# Antibody Fv variants against ribosomal protein uL22

Target, bacterial large ribosomal subunit protein uL22: MPALARAVARHVRMTPRKVGYVALPLRKQTVAAALVQLSVTNRRAAKPLVKLLASAFANARQRHPELREEDVIISKLVADEGPRWKRFRAAAFGRAAPILKRTTHITVELEKKP

Starting Fv, numbered sequentially along the heavy (H:) and light (L:) chains: VH: QVQLVQSGAEVKKPGASVKVSCKASGYNLLLYDMNWVRQAPGQGLEWMGWISAVEDRTNYAQKVQGRVTMTADTSTSTAYMDLRSLRSDDTAVYYCARAIGYHPGNAMDVWGQGTTVTVSS VL: DIVMTQTPLSLSVTPGQPASISCKSSQSVLYNGTDTLLYWYLQKPGQPPQLLIYKASNRFSGVPDRFSGSGSGTDFTLKISRVEAEDVGIYYCMQGLQSPYTFGQGTKVEIK

Co-folded model of the target and the binder:
């Protein structure tokens, strides 16, 4: 079954667990309800999720301009591990100690509300 | 009901500026780009630019680049168009219009009632 | 800039008769090989414009089926199968492919 629309945010600079924490209650909600929830969410992951939902909804409206955000549900919202990058900090004996920074790929799919 | 309600008519002198408001109701301003289109008396439609609240970005027609600023306040659901250094050929009806989607494909499905701006000495 | 040229600029029609308006773009308005970003608007007297047709041939919600759009590439047509008194106004085509988005000059349709 093809989704009504899909969008992906890659290389989001936070861990998948932190993104997943904010994303979990948004699943199966309408785009309208999810945006209201995100507007009152004081978490770093809220902003990339708002942008992602807006992008997916815009993709749906390109083909179906009559759609309203209350008529569309979030059928898939997943946070997958992306690539890591290395940071370094000072350590003993003049050496640098690596710090691994995790990233997240976020996928959203939308369906018309049953 | 999706609706765009604009501020009232303005009379200005050359060199002044005007700020037109566009209050959106019935939808989330964050999800839809807002266009501004003007129409000089007896003339056709001229696109001025758009603002994307979600992207925090604007795109202005070259003819008004440098004189126009478009903003959006999602907390009050209101978009604004500020046109500076007014000239007599800026006399027009100014419309806000909601986009169907992002660029490209920026059709305008809901329009405000229009704001008449008259620039005369 | 993509120039949109409408013909005729004025059209006087007997009620119940068909009308046809041409719009030609100075270059293709096809996006990604699939979407033709060509739109039709009607501005009735004293009113803001309203969307009639999106993506060349799709009627917008609430638009009567006597309106139809067709065309591809650079040549587009809006047809009204039976003109009614409420159809009076100025019709504009617009391209949405490339900034600045541009309108045709308008075609005034009136009842004789």
């Amino acid at each position: 079954m093809p989704a009504l629309a899909r969008a992906v945010a890659r290389h989001v600079r936070m861990t998948p667990r932190k993104v997943g924490y904010v994303a979990l209650p948004l699943r199966k909600q309408t785009v309208a309800a999810a945006l209201v929830q995100l507007s009152v969410t004081n978490r770093r992951a809220a902003k990339p999720l708002v942008k992602l939902l807006a992008s997916a909804f815009a993709n749906a409206r390109q083909r179906h301009p009559e759609l309203r955000e209350e008529d569309v549900i979030i059928s898939k919202l997943v946070a997958d591990e992306g690539p890591r990058w290395k940071r370094f900090r000072a350590a003993a004996f003049g050496r640098a100690a690596p710090i691994l920074k995790r990233t997240t790929h976020i996928t959203v799919e939308l369906e018309k509300k049953p | 009901q999706v609706q765009l309600v604009q501020s009232g008519a303005e009379v200005k002198k050359p060199g002044a500026s005007v700020k037109v408001s566009c209050k959106a109701s019935g939808y989330n301003l964050l999800l839809y780009d807002m266009n501004w289109v003007r129409q000089a008396p007896g003339q056709g439609l001229e696109w001025m630019g758009w603002i994307s609240a979600v992207e925090d970005r604007t795109n202005y027609a070259q003819k008004v680049q440098g004189r126009v600023t478009m903003t959006a306040d999602t907390s009050t659901s209101t978009a604004y168009m500020d046109l500076r250094s007014l000239r007599s050929d800026d006399t027009a009806v100014y419309y806000c219009a909601r986009a169907i989607g992002y660029h490209p494909g920026n059709a305008m499905d809901v329009w405000g009632q229009g704001t008449t701006v008259t620039v005369s000495s | 800039d993509i120039v949109m040229t409408q013909t005729p600029l004025s059209l006087s029609v007997t009620p119940g008769q068909p009308a046809s308006i041409s719009c030609k773009s100075s270059q293709s308005v096809l996006y990604n090989g699939t979407d033709t970003l060509l739109y039709w608007y009607l501005q009735k007297p004293g009113q803001p414009p309203q969307l009639l047709i999106y993506k060349a041939s799709n009627r917008f919600s609430g638009v009567p089926d006597r309106f139809s759009g067709s065309g591809s590439g650079t040549d587009f047509t809006l047809k009204i199968s039976r003109v009614e008194a409420e159809d009076v106004g100025i019709y504009y085509c617009m391209q949405g492919l490339q900034s600045p988005y541009t309108f045709g000059q308008g075609t005034k349709v009136e009842i004789k």

Every statement about binding here, structures and outcomes alike, rests on computation rather than experiment.

Variant 1. The swap is H:Leu30Tyr in CDR-H1, where the leucine rests against target Val50 (target residues carry no prefix). The variant ranks worse than the starting design, which remains the reference, meaning the best design so far. Tyrosine still meets Val50 but gains no partner, so its larger, more polar side chain probably suits this hydrophobic spot less well.

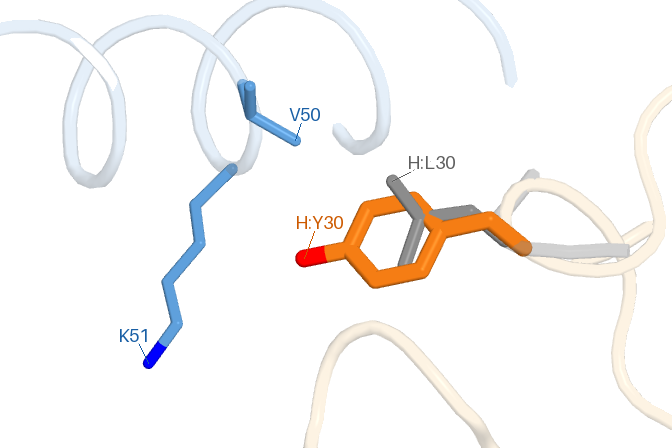
H:Leu30Tyr beside Val50 and Lys51, with the old side chain gray, the new one orange and target residues blue. These views use one predicted model apiece and draw its polar contacts as dashes; only those that persist from model to model count as bonds in the text.

Variant 2. L:Phe60Leu changes a CDR-L2 residue that only grazes Pro65 in a target loop. The ranking is about the same, and the swap is not kept. Leucine lies against Glu66, and neighboring L:Ser61 gains a backbone hydrogen bond to that residue. These added contacts bring no evident benefit.

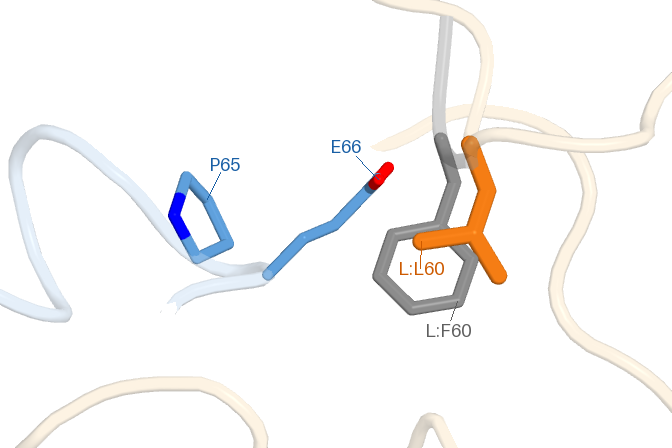
L:Phe60Leu with target Pro65 and Glu66.

Variant 3. H:Leu31Ile and H:Val54Ile are made together. The CDR-H1 leucine nestles among Leu35, Ala54, Phe57 and Glu69, while the CDR-H2 valine contacts target Lys51 and Ala54. The pair ranks far worse and is dropped. The Fv can no longer be placed reliably, so its contacts cannot be read. Branching nearer the backbone at H:31 or extra bulk at H:54 may spoil a close fit against the helices, but the effects cannot be separated.

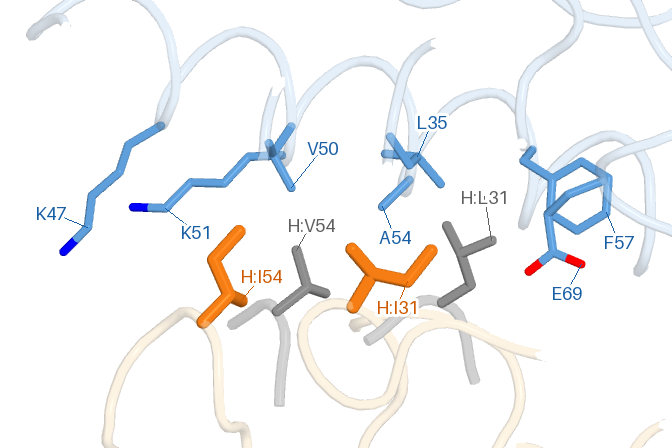
H:Leu31Ile and H:Val54Ile with target residues including Leu35, Lys51, Ala54, Phe57 and Glu69.

Variant 4. In CDR-H3, H:Tyr102Ser replaces a residue that leans on Ala58 and hydrogen-bonds through its backbone to Gln62. This ranks better and becomes the reference. Serine gives up the Ala58 contact but keeps the backbone bond, and L:Lys55 gains a hydrogen bond to Gln62. A small side chain plausibly lets the surrounding loops settle more comfortably against this helix.

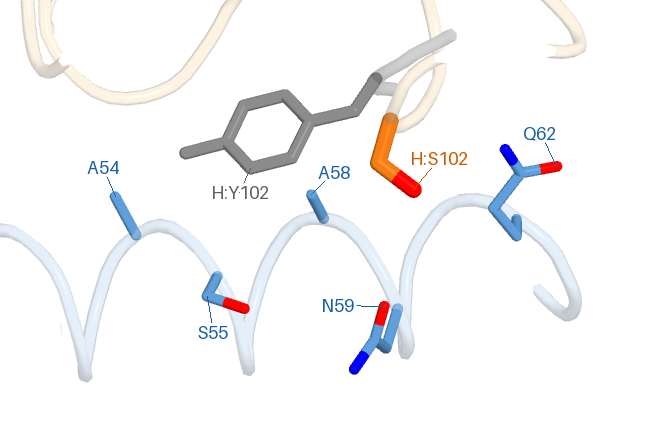
H:Tyr102Ser with target Ala54, Ser55, Ala58, Asn59 and Gln62.

Variant 5. H:Asn28Ser shortens a CDR-H1 residue that touches Leu35 and makes a backbone hydrogen bond to Glu69. The variant ranks level with the reference and is set aside. The backbone bond survives, while the Leu35 contact and the newly gained bond from L:Lys55 to Gln62 disappear. Neither seems essential, which suggests that the lysine bond alone does not explain variant 4.

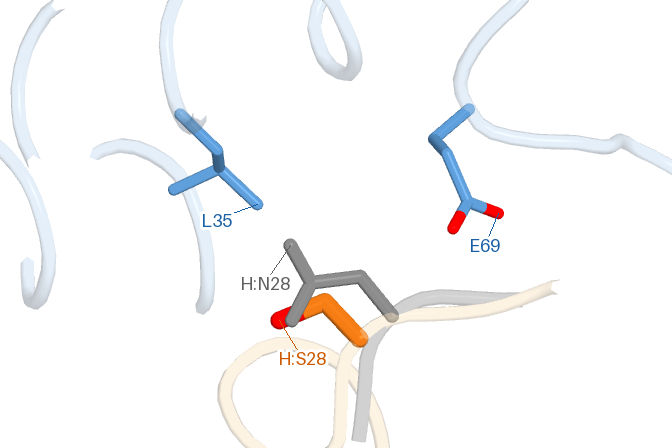
H:Asn28Ser with target Leu35 and Glu69.

Variant 6. H:Asn28Ile puts a hydrophobic side chain in place of the same asparagine, next to Leu35 and Glu69. The ranking hardly moves, so the reference stands. Isoleucine keeps the backbone bond and contacts Ala32, Leu35 and Glu69, while H:Leu30 regains contact with Val50. Side-chain identity at H:28 appears to matter little, perhaps because its hydrogen bond uses the main chain.

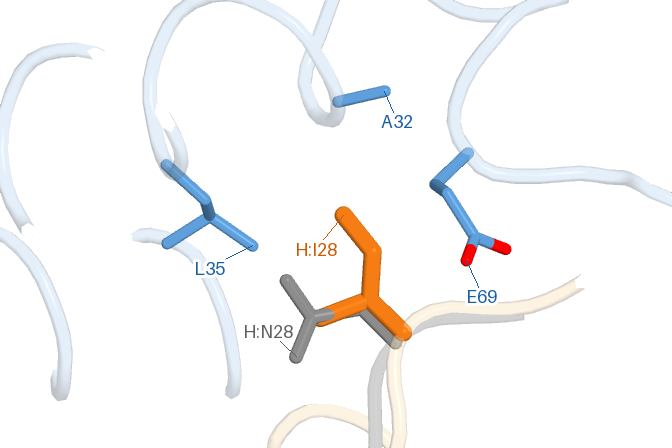
H:Asn28Ile with target Ala32, Leu35 and Glu69.

Variant 7. The swap L:Ser61Asn enlarges a CDR-L2 residue that just brushes Glu66. The result is essentially a tie, and serine stays. Asparagine makes fuller contact with Glu66 but no hydrogen bond. As in variant 2, more light-chain contact with this glutamate seems to add little.

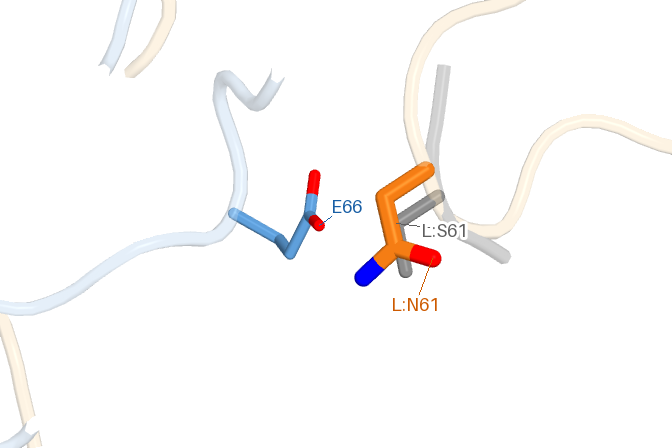
L:Ser61Asn with target Glu66.

Variant 8. H:Asn28Ser is paired with H:Ser52Thr. The asparagine contacts Leu35 and Glu69, whereas the CDR-H2 serine has no lasting contact with the target. Together they rank worse, leaving the reference unchanged. H:Ser28 keeps the backbone bond to Glu69 and H:Thr52 finds no partner, but H:Ser102 and L:Lys55 lose hydrogen bonds to Gln62. Since H:Asn28Ser alone is neutral, the threonine or the combination is the likely cause, possibly through altered loop positioning.

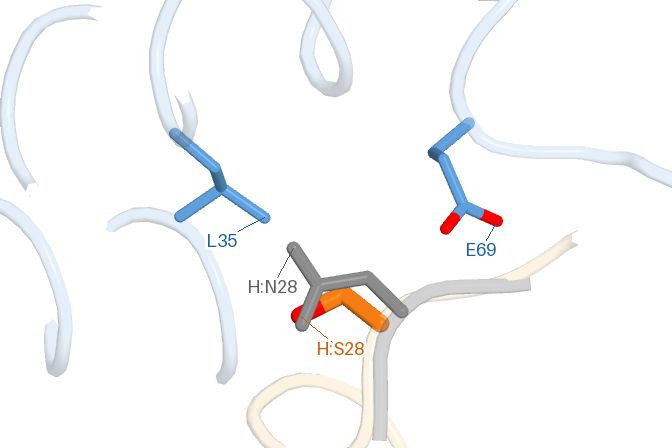
H:Asn28Ser, one swap of the pair, with target Leu35 and Glu69.

Variant 9. H:Asn28Ser is now paired with H:Ile100Phe. The asparagine lies by Leu35 and Glu69, and the CDR-H3 isoleucine sits against Arg61 and Pro65, with a backbone hydrogen bond to Arg61. The variant ranks better, and both swaps enter the reference. The Fv shifts on the target: H:Phe100 covers Pro65 and Glu66, H:Gly101 takes over the backbone bond to Arg61, and H:Ser28 only skims Glu69. H:Ser102 now rests against Ala58 and Gln62, although it and L:Lys55 lose hydrogen bonds to Gln62, and L:Phe60 leaves Pro65. Given variant 5, phenylalanine probably drives the gain, in keeping with the favorable way aromatic rings stack on proline.

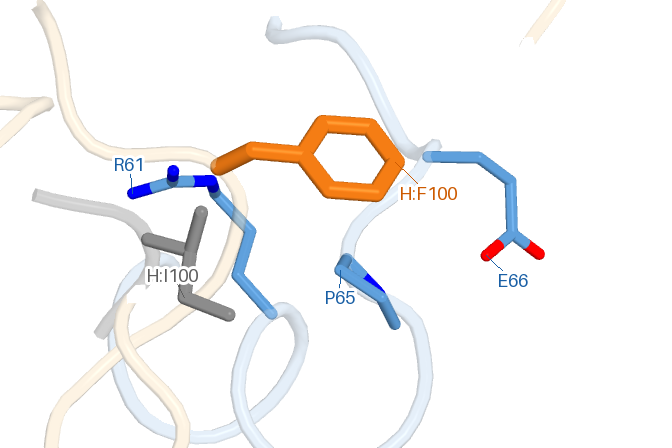
H:Ile100Phe, one swap of the pair, with target Arg61, Pro65 and Glu66.

Variant 10. H:Phe100Ile and H:Ser102Tyr restore the starting CDR-H3, replacing the phenylalanine at Pro65 and Glu66 and the serine at Ala58 and Gln62. This ranks far worse than the reference and is discarded. Isoleucine contacts Pro65 and reclaims the Arg61 backbone bond from H:Gly101, while tyrosine touches Ala58. H:His103 meets Gln62, and H:Ser28 recovers its backbone bond to Glu69. The loss agrees with variants 4 and 9, suggesting that an aromatic ring suits H:100 and crowds H:102, though each swap's share is unknown.

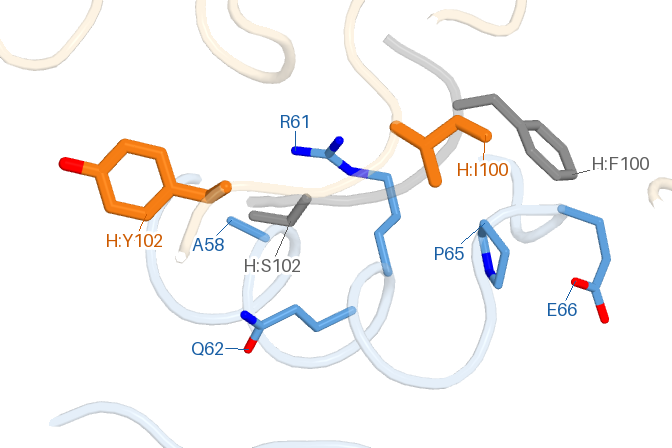
H:Phe100Ile and H:Ser102Tyr with target Ala58, Arg61, Gln62, Pro65 and Glu66.

Variant 11. H:Asp33Thr removes a negative charge from a CDR-H1 position that makes no consistent target contact. It ranks worse, so aspartate stays. Threonine does not engage the target either, yet hydrogen bonds from H:Tyr32 to Glu69 and from the H:Ala99 backbone to Arg61 vanish. H:Phe100 trades Glu66 for Arg61, H:Val54 reaches Val50, and H:Ser28 gains a backbone bond to Glu69. The aspartate may help position neighboring residues for hydrogen bonding.

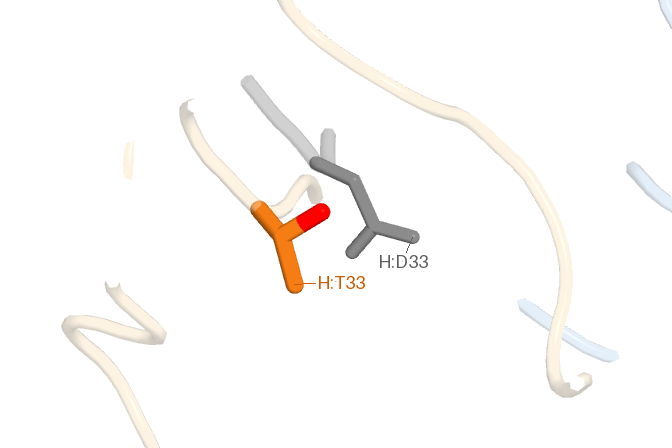
H:Asp33Thr, with no target residue near enough to draw.

Variant 12. H:Ser52Thr is made alone, at the CDR-H2 serine that lacks a stable target partner. It ranks better and is carried into the reference. Threonine also stays off the target, but H:Ser102 gains a hydrogen bond to the Ala58 backbone. The added methyl group may adjust how the loops sit together. The same swap is part of the worse-ranking variant 8, which differs only in having isoleucine at H:100, so its benefit appears to depend on H:Phe100 and perhaps the shifted pose.

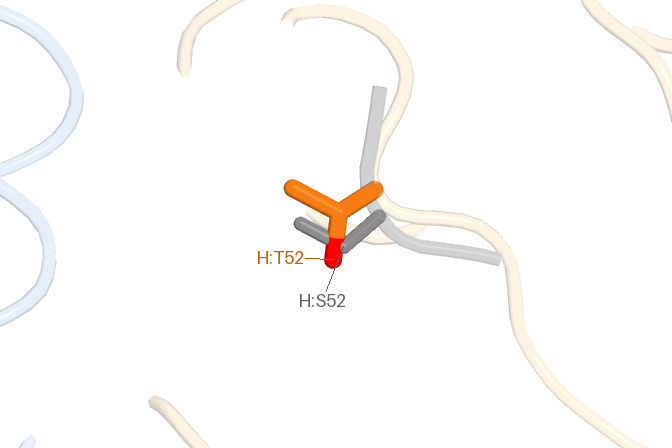
H:Ser52Thr, with no target residue near enough to draw.

Variant 13. H:His103Glu and H:Pro104Ala alter adjacent CDR-H3 residues, both in only glancing contact with Gln62. The pair ranks far worse and is not adopted. Glutamate still grazes Gln62, and alanine has no persistent contact. Further away, H:Leu31 loses Val31 and H:Tyr32 stops pressing against Glu69, while L:Phe60 picks up Glu66. Losing proline's rigidity or adding a charge could unsettle the loop, but the local contacts do not explain so large a drop.

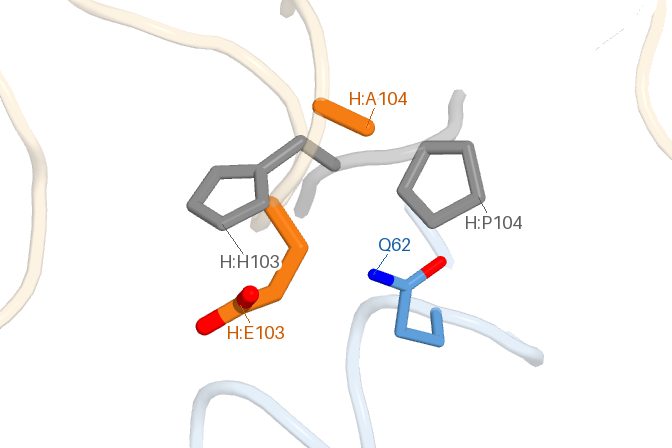
H:His103Glu and H:Pro104Ala with target Gln62.

Variant 14. H:Ser102Met lengthens the residue that sits against Ala58 and hydrogen-bonds to its backbone. The variant ranks far worse, and the reference holds. Methionine loses those interactions and makes only faint contact with Gln62. H:Tyr32 also loses its packing with Glu69, and L:Lys55 its bond to the Gln62 backbone. As with tyrosine, the likely problem is a side chain too large to tuck in beside the helix, and methionine also lacks a hydroxyl to donate a hydrogen bond.

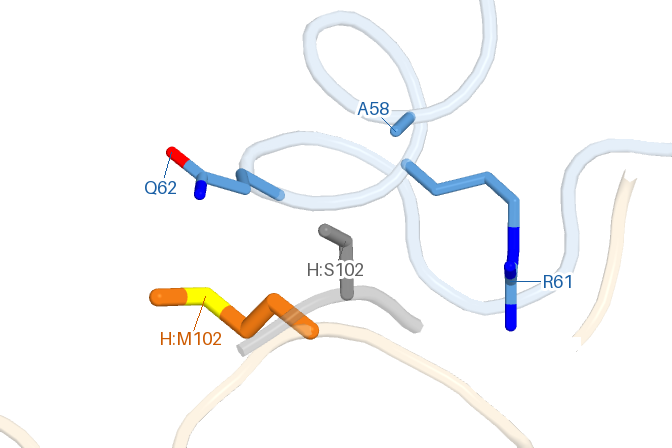
H:Ser102Met with target Ala58, Arg61 and Gln62.

The best design overall is variant 12, which carries H:Asn28Ser, H:Ser52Thr, H:Ile100Phe and H:Tyr102Ser. It ranks far better than the start, and its interface is predicted with confidence.

Final Fv: VH: QVQLVQSGAEVKKPGASVKVSCKASGYSLLLYDMNWVRQAPGQGLEWMGWITAVEDRTNYAQKVQGRVTMTADTSTSTAYMDLRSLRSDDTAVYYCARAFGSHPGNAMDVWGQGTTVTVSS VL: DIVMTQTPLSLSVTPGQPASISCKSSQSVLYNGTDTLLYWYLQKPGQPPQLLIYKASNRFSGVPDRFSGSGSGTDFTLKISRVEAEDVGIYYCMQGLQSPYTFGQGTKVEIK

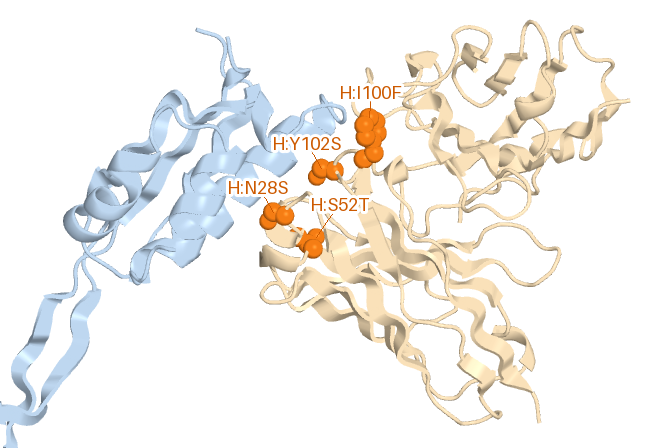
The whole final complex, with the target pale blue, the Fv pale orange and side chains that differ from the start as orange spheres.

Against this site on uL22, the predictions favor a CDR-H3 that fits closely along the stretch from Ala58 to Glu66. That means phenylalanine at H:100 over Pro65 and Glu66, backbone hydrogen bonds from H:Ala99 and H:Gly101 to Arg61, and a small hydroxyl side chain at H:102 beside Ala58. The light chain supports this patch, with L:Tyr31 hydrogen-bonding to Gln62, framework L:Tyr54 against Pro65, and L:Lys55 bonding to the backbone of Gln62 and Arg63.

On the adjoining helical surface, the modelled interface relies on aliphatic side chains: H:Leu30 at Val50, H:Leu31 among Val31, Leu35, Ala54, Phe57 and Glu69, and H:Val54 at Lys51 and Ala54. H:Tyr32 lies against Phe57 and Arg61 and hydrogen-bonds to Glu69. Away from direct contact, the predictions prefer aspartate to threonine at H:33, and favor threonine at H:52 once H:Phe100 is present.

They disfavor bulk at H:102, tyrosine at H:30, the paired isoleucines at H:31 and H:54, and the joint change of H:His103 and H:Pro104 to glutamate and alanine. The single swaps tried at H:28, L:60 and L:61 are tolerated, but extra contact there does not improve predicted binding.